# Fitting a minibinder to ribonuclease VapC

A tryptophan near the C-terminus marks the binding site on VapC, a ribonuclease from Thermoprotei. Around it lie leucine, tyrosine, aspartate and arginine side chains, offering both nonpolar surface and charge to a 66-residue minibinder. All structures and binding effects described here come from computation rather than laboratory measurement.

Target, possibly one domain of the protein: MTSYTEKVVIDTSYFVAYLNKRDRHHAEALKLSKVLENYHPYITDHILDELVTYFSYRVDRRHAASVAEAILKKIDEGGLDIVLADREILTQALTYLKKYDRDLSFTDCITLATMDQLATSHILTFDSDFDNVTLLKTRKRVVNIRWLY

Starting binder: SRARRLNQALFEKYNEKLRREGIELSISQKEAMVDEIADVVELADPGTPDSEIYRLAQKVYDKFTQ

Co-folded model of the target and the binder:
């Protein structure tokens, strides 16, 4: 086997499921946390934003900050990487937005543009929005790794 | 969209079927199977009933597991 570790982009729905034991996907998220050990995992800054917003409204601001601090610590330890949406990513995301205008949020389009930059077709999500998307740069179909395990 | 809904339903169905039947495919085989199922959905005429799409997806599953 090669030494190359496959990159995967993780979206908000995975983290929500992992952190909330009442989420209908919680058990699957726990199993997939072990699968992630075989990947080089990434998030976008927009995913961090969504997580903080989600927990701020569902629990409180102290809990939301604690979630964000844990993610930042994981990044500091090298267990997760973050990609910031620069002008190049934002421009590519607008191309996706124009192409898939009915099905994808702008955050989803930033995720796709980030996958283009990372040269990966792999995502981890519980959201069905990515189940019929082809990347514009590589022309590869997005693969949700939940379906491989 | 219809394609998104069908893809999710079919991917869930056949991933569960592999587990229930105890069939181990390599990751690359699973990826290829998921891709071919997605092709069935993408290439279907808009008027094709869902039941026909499910039948064609079953043939893909059979190809990879038999």
């Amino acid at each position: 086997m090669t030494s190359y570790t496959e990159k995967v982009v993780i979206d908000t729905s995975y983290f929500v499921a992992y952190l909330n034991k009442r989420d209908r996907h919680h058990a699957e998220a726990l199993k997939l946390s072990k699968v992630l050990e075989n990947y080089h995992p990434y998030i976008t800054d927009h995913i961090l934003d969504e997580l903080v917003t989600y927990f701020s409204y569902r629990v409180d601001r102290r809990h939301a900050a604690s979630v964000a601090e844990a993610i930042l610590k994981k990044i500091d330890e090298g267990g997760l990487d973050i990609v910031l949406a620069d002008r190049e990513i934002l421009t590519q995301a607008l191309t996706y937005l124009k192409k898939y205008d009915r099905d994808l949020s702008f955050t989803d389009c930033i995720t796709l543009a980030t996958m283009d930059q990372l040269a990966t077709s792999h995502i981890l999500t519980f959201d069905s929005d990515f189940d019929n998307v082809t990347l514009l740069k590589t022309r590869k179909r997005v693969v949700n790794i939940r379906w491989l395990y | 969209s219809r394609a998104r809904r069908l893809n999710q339903a079919l991917f869930e169905k056949y991933n569960e079927k592999l587990r229930r039947e105890g069939i181990e495919l390599s990751i690359s085989q699973k990826e290829a199977m998921v891709d071919e199922i997605a092709d069935v959905v993408e290439l279907a005429d808009p008027g094709t009933p869902d039941s026909e799409i499910y039948r064609l997806a079953q043939k893909v599953y059979d190809k990879f597991t038999q």

The binder's first helix lies against the target's Ser128, Asp129, Asp131 and Trp147, while its second meets Arg141, Val143, Leu148 and Tyr149. Below, residues numbered above 100 belong to the target, and the rest belong to the binder unless stated otherwise. Each variant is compared with the working design, the best sequence so far.

## N7H and D39Q

Asn7 hydrogen-bonds to the backbone of Asp131, and Asp39 forms a salt bridge with Arg141. With histidine and glutamine in their places, the variant is predicted to underperform the starting design. It yields no reliable binding pose. Glutamine gives up a charge that suits arginine, but either substitution could be responsible.

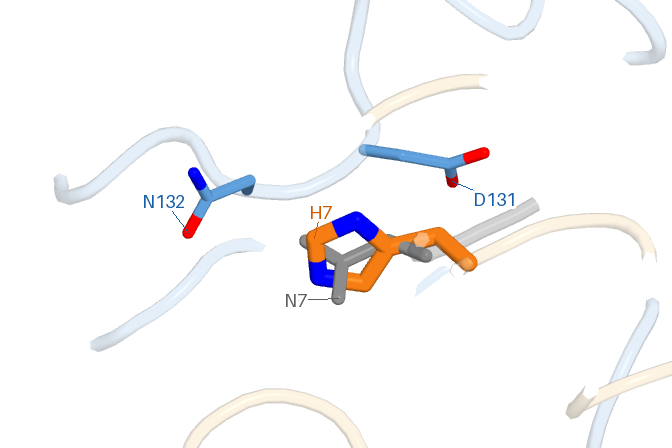
N7H beside Asp131 and Asn132, with the old side chain gray, the new one orange and target residues blue. Here and below, any dashes link polar atoms that lie close in one sampled model; the text goes by what most predictions agree on, which may be fewer bonds.

## N7T and F11M

Asn7 now becomes threonine, while Phe11, which rests against Asp131 and Trp147, becomes methionine. The prediction points to an affinity gain, making this the working design.

Thr7 touches Asp131 and Asn132 and hydrogen-bonds to the latter. Met11 keeps the Trp147 contact, and Arg4 gains a hydrogen bond to the Asp129 backbone. A compact hydroxyl side chain may suit the polar loop, and flexible methionine the indole ring, though their contributions cannot be separated.

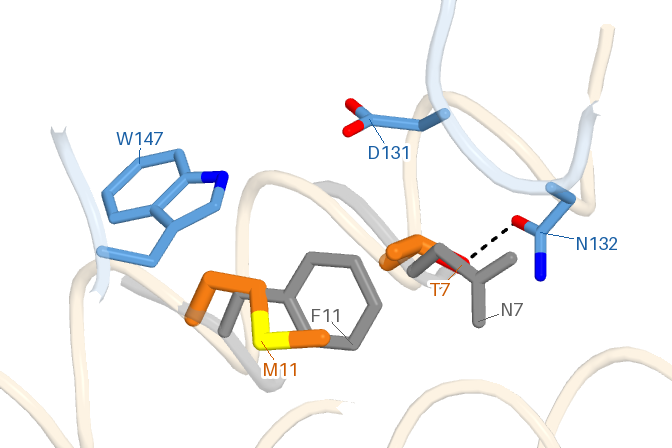
N7T and F11M with Asp131, Asn132 and Trp147.

## T7H and N15Y

Thr7 engages Asp131 and Asn132, whereas Asn15 only grazes Arg146, Trp147 and Tyr149. Once histidine and tyrosine replace them, expected affinity is lower.

His7 hydrogen-bonds to Asp131 but loses Asn132. Tyr15 lies against Trp147 and Tyr149 and bonds to the latter's backbone. These additions may not repay the loss at Asn132.

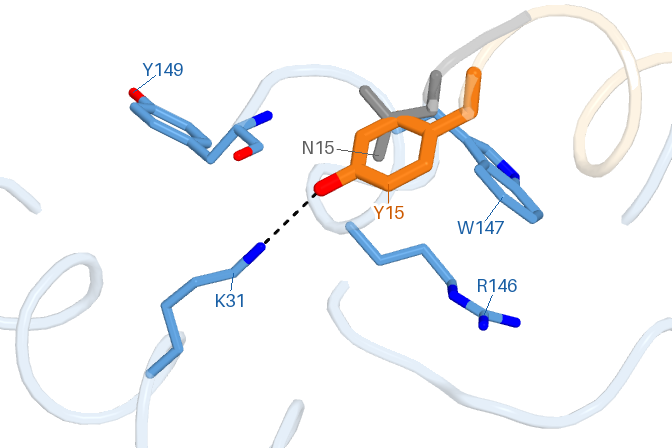
N15Y with the target's Lys31, Arg146, Trp147 and Tyr149.

## E12F and V34D

Glu12 rests on Trp147, and Val34 sits at the fringe of Trp147 and Leu148. Phenylalanine and aspartate together seem highly unfavorable to modelled binding. No dependable pose emerges. The ring may crowd Trp147, or aspartate, which is costly to strip of water, may sit poorly beside nonpolar side chains.

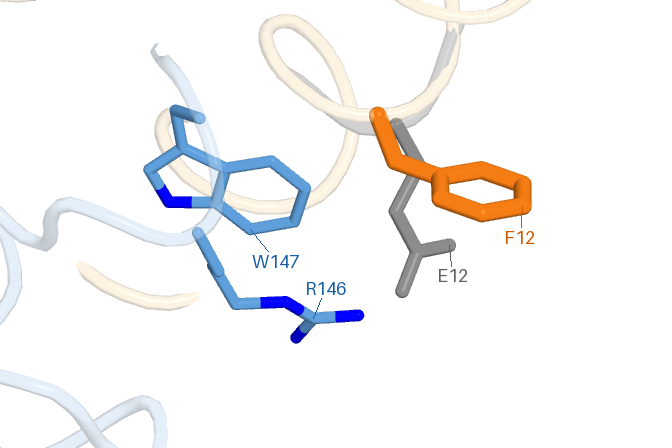
E12F near Arg146 and Trp147, laid onto the earlier design's pose.

## E31R and V41K

The binder's Glu31 hydrogen-bonds to His122 and touches Val143, while Val41 just brushes Asn132. With both made basic, the variant is computed to fall behind the working design.

Arg31 preserves both contacts, but Lys41 finds no lasting partner, and Glu42 loses its salt bridge to Arg141. Extra positive charge near that arginine is a plausible cause.

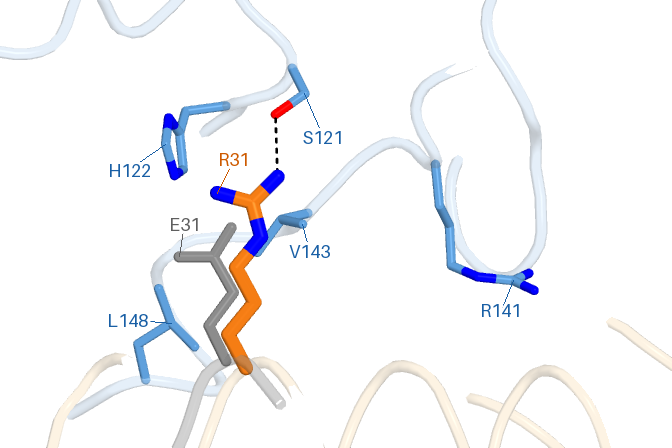
E31R with Ser121, His122, Arg141, Val143 and Leu148.

## E12D and K30E

This variant shortens Glu12, which touches Trp147, and reverses the charge of Lys30, which lies along Leu148 and hydrogen-bonds to its backbone. The forecast is a large affinity loss.

The binder has no convincing placement. Glutamate cannot donate lysine's hydrogen bond and may be repelled by the target's nearby C-terminus, although Asp12 could also contribute.

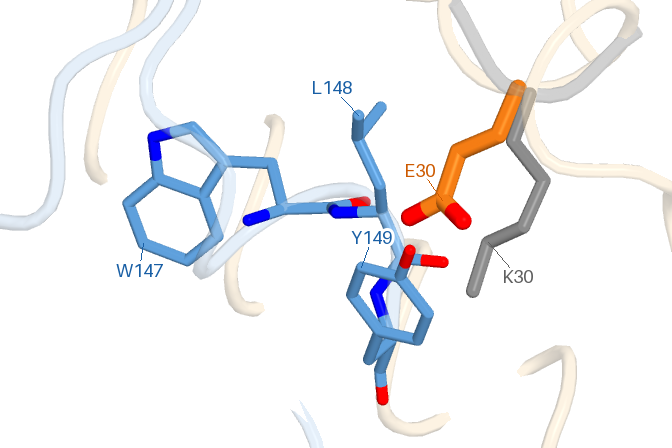
K30E near Trp147, Leu148 and Tyr149, laid onto the earlier design's pose.

## E42L

Glu42 forms a salt bridge with Arg141. With leucine there, predicted affinity drops. Leu42 scarcely reaches the arginine, and Arg4 loses its bond to the Asp129 backbone. As the only substitution, it suggests that this position benefits from negative charge.

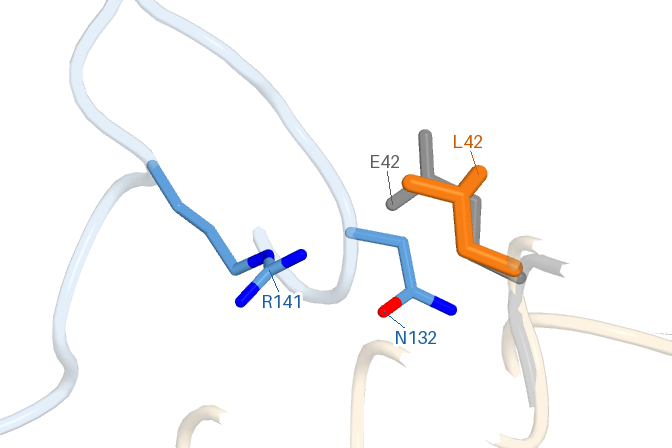
E42L with Asn132 and Arg141.

## D39E

Asp39, another salt-bridge partner of Arg141, is lengthened by one carbon. This appears inconsequential for modelled binding, and the working design stays. Glu39 makes only glancing contact with Arg141, so the bridge may be dispensable while neighboring acids remain.

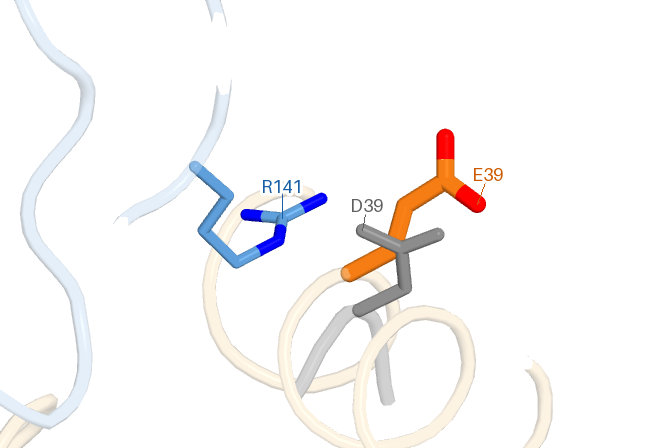
D39E with Arg141.

## E31D and V41K

Glu31, the partner of His122 and Val143, is shortened, and lysine again replaces Val41 at the edge of Asn132. The variant is predicted to trail the working design by a wide margin.

No trustworthy pose results. Since the milder E31R variant also carries Lys41, the difference points to position 31: glutamate and arginine reach His122, while aspartate may be too short.

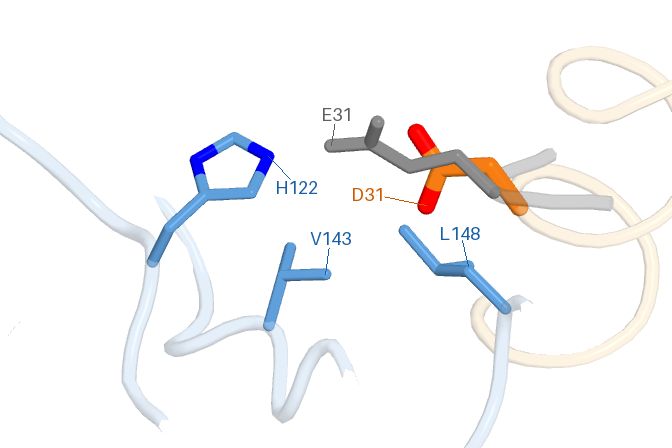
E31D with His122, Val143 and Leu148.

## A38K

Ala38 sits against Arg141, and its backbone hydrogen-bonds to Asn132. Lysine here signals a loss in computed affinity.

Lys38 still touches Arg141 and bonds to the Asp131 backbone. Glu31, Asp35 and Glu42 gain contacts, but position 38's bond to Asn132 disappears, as does Arg4's to the Asp129 backbone. A long, positive side chain may fit awkwardly beside the arginine.

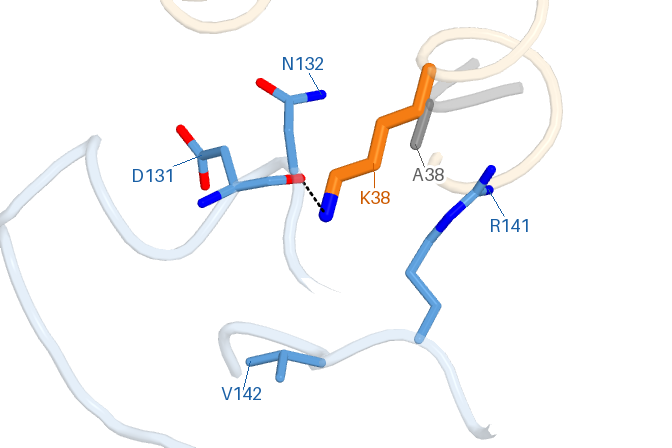
A38K with Asp131, Asn132, Arg141 and Val142.

## T7H and R19W

Histidine replaces Thr7 against Asp131 and Asn132, and tryptophan replaces Arg19, which lies near the like-charged Lys31 of the target. With both in the sequence, affinity is expected to decline.

Trp19 removes the charge but makes no stable contact. His7 again bonds to Asp131 without engaging Asn132, and Arg4 loses its bond to the Asp129 backbone. All three His7 variants fare worse, which casts suspicion on histidine without isolating it.

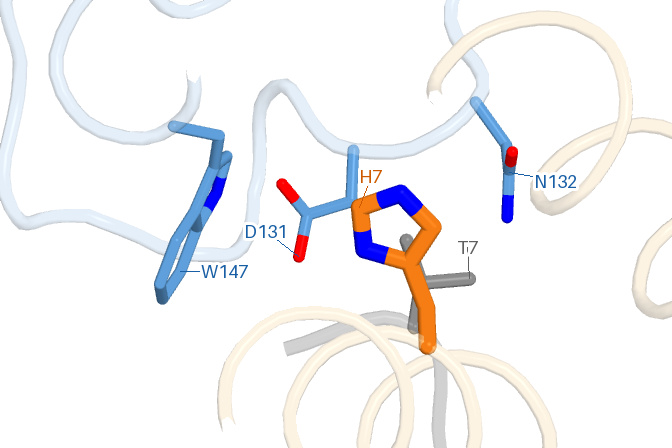
T7H with Asp131, Asn132 and Trp147.

## Q8A and I27E

Gln8 touches Ser128, and Ile27 starts out against Leu148 and Tyr149. Alanine and glutamate in these positions look severely unfavorable to predicted binding. The pose becomes uncertain, perhaps because one substitution trims a contact while the other puts charge on a nonpolar patch.

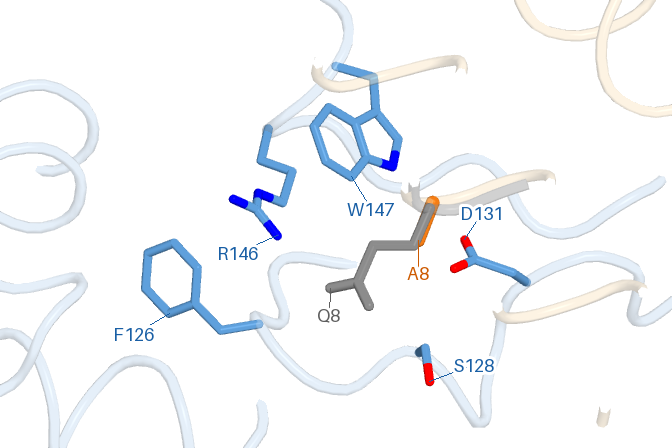
Q8A near Phe126, Ser128, Asp131, Arg146 and Trp147, laid onto the earlier design's pose.

## E12R and K30I

Glu12, on Trp147, becomes arginine, and Lys30, bonded to the Leu148 backbone, becomes isoleucine. Computed binding falls far short of the working design's.

No credible pose is found. Isoleucine cannot supply lysine's hydrogen bond, and Arg12 brings positive charge near Arg146, so either could be at fault.

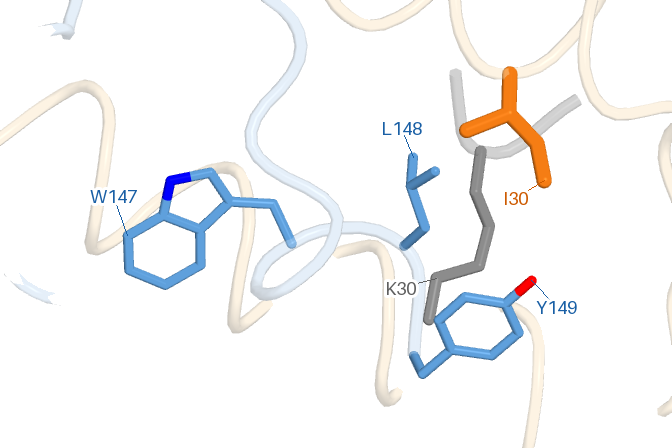
K30I with Trp147, Leu148 and Tyr149.

## A38S and D39E

Ala38 contacts Arg141 and Asn132, and Asp39 pairs with Arg141. Serine and glutamate register as roughly neutral for predicted affinity, and neither is kept.

Ser38 stays against Arg141 without the backbone bond to Asn132, while Glu39 again only skims the arginine. Serine is probably small enough to be accommodated.

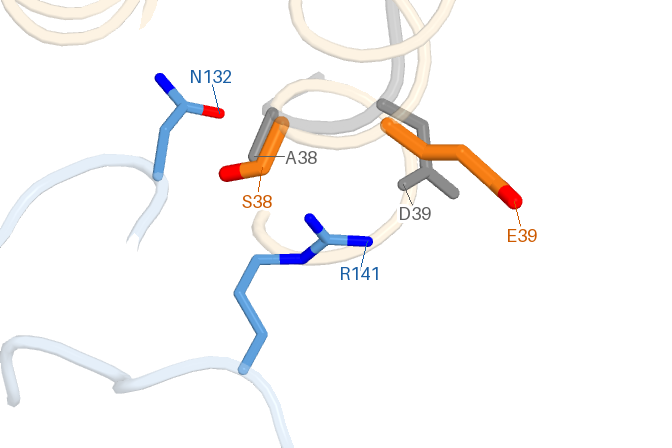
A38S and D39E with Asn132 and Arg141.

## E42D

Glu42, paired with Arg141, is shortened by one carbon. With aspartate in place, expected affinity is about unchanged, so Glu42 stays.

Asp42 retains the salt bridge and also touches and hydrogen-bonds to Asn132. Together with E42L, this suggests that charge matters more than length here.

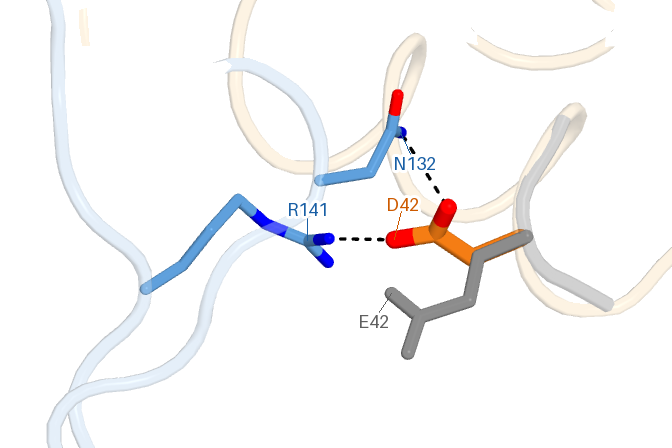
E42D with Asn132 and Arg141.

## A3I

Ala3, early in the first helix, hardly reaches Asn132. Isoleucine seems favorable to modelled binding and enters the working design.

Ile3 settles against Asn132, and Glu42 now touches and hydrogen-bonds to the same residue. The larger side chain probably fills space at the rim, showing how a polar target residue can still offer useful packing surface.

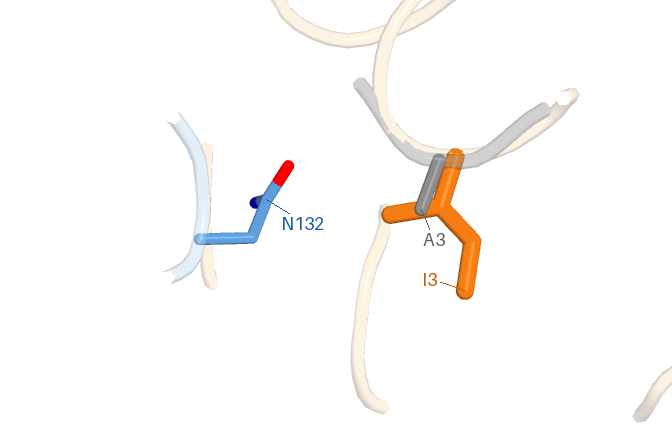
A3I with Asn132.

## A38Y

Tyrosine replaces Ala38 against Arg141. The variant is predicted to underperform the working design.

Tyr38 touches Asp131, Asn132 and Arg141 and hydrogen-bonds to Asp131. Gln8 gains contact with Trp147, and Glu12 a salt bridge to Arg146. However, Thr7 no longer lies against Asn132, nor Ile27 against Leu148, suggesting that the ring makes room by shifting the binder.

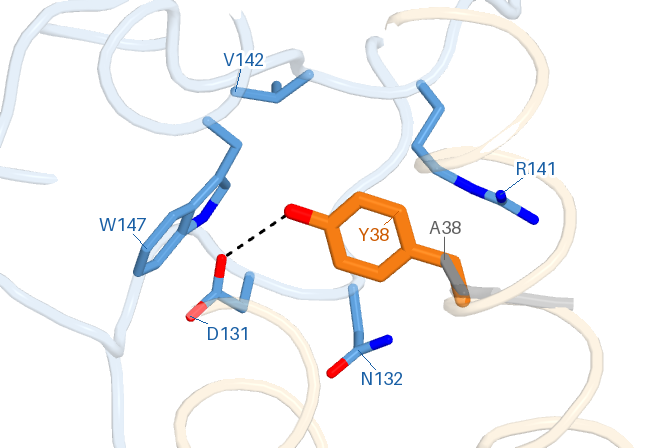
A38Y with Asp131, Asn132, Arg141, Val142 and Trp147.

## K30L and A38L

Leucine replaces both Lys30, which bonds to the Leu148 backbone, and Ala38, beside Arg141. The prediction warns of a steep affinity loss.

Each leucine touches its predecessor's partner, but position 30's hydrogen bond is gone. Asn15 gains a bond to the Trp147 backbone, while Ile27 parts from Leu148 and Glu31 from Val143. The missing bond and the bulk at 38 may both unseat the second helix.

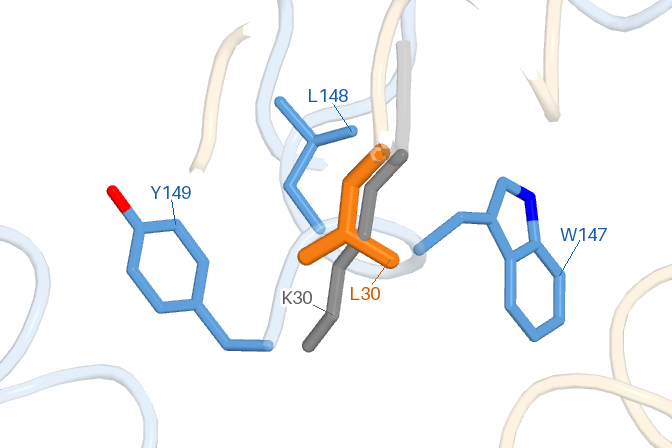
K30L with Trp147, Leu148 and Tyr149.

## S1T and E12S

Ser1, with no persistent target contact, becomes threonine, and Glu12, against Trp147, becomes serine. Once both are present, predicted affinity is higher, and the pair is carried forward.

Thr1 remains uninvolved, and Ser12 still touches Trp147. The contacts do not explain the gain. A small neutral residue may sit more easily by the indole, but Thr1's contribution cannot be excluded.

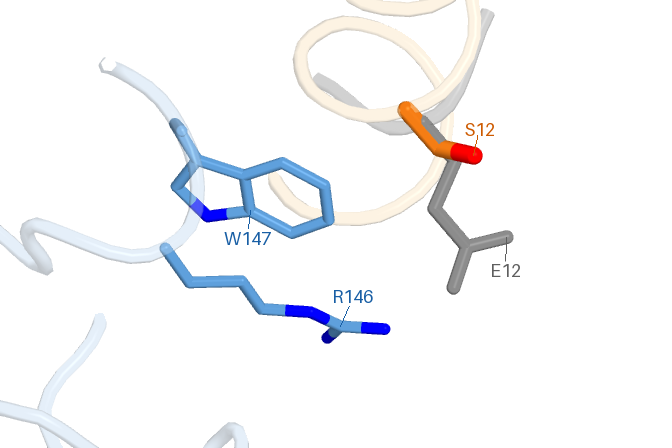
E12S with Arg146 and Trp147.

## The resulting design

The best design overall combines S1T, A3I, N7T, F11M and E12S. It is predicted to bind far better than the starting sequence, with a confidently modelled interface.

Final binder: TRIRRLTQALMSKYNEKLRREGIELSISQKEAMVDEIADVVELADPGTPDSEIYRLAQKVYDKFTQ

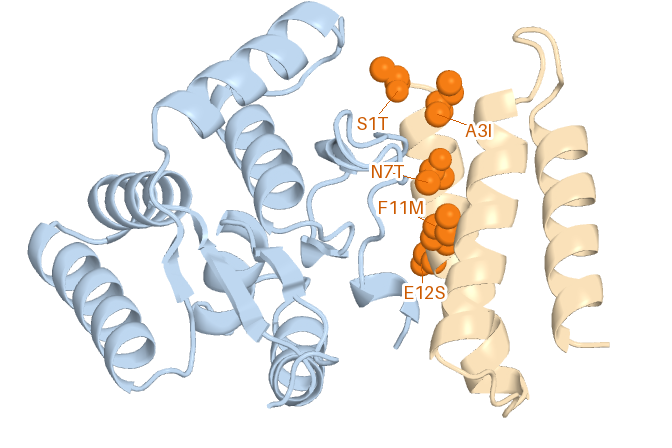
The final complex, target pale blue and binder pale orange, with side chains that differ from the start as orange spheres.

## What this target wants

On the first helix, the predictions favor Ile3 and Thr7 against Asn132, and Met11 and Ser12 against Trp147, with Arg4 retained opposite Asp129. Among these substitutions, only A3I is tested alone. Variants with histidine at 7, or phenylalanine, aspartate or arginine at 12, all fare worse, though always alongside another change.

On the second helix, they favor nonpolar Ile27 by Tyr149, Lys30 donating a hydrogen bond to the Leu148 backbone, and Glu31 reaching His122. Every variant replacing Lys30 shows a large predicted loss, each with a second substitution. Arg141 is best met by a small residue at 38 among acids at 35, 39 and 42, with either aspartate or glutamate tolerated at the last two.

The predictions argue against bulk at 38, a nonpolar residue at 42 and added positive charge near Arg141. They also caution against pursuing new contacts at the expense of those that already hold the two helices in place.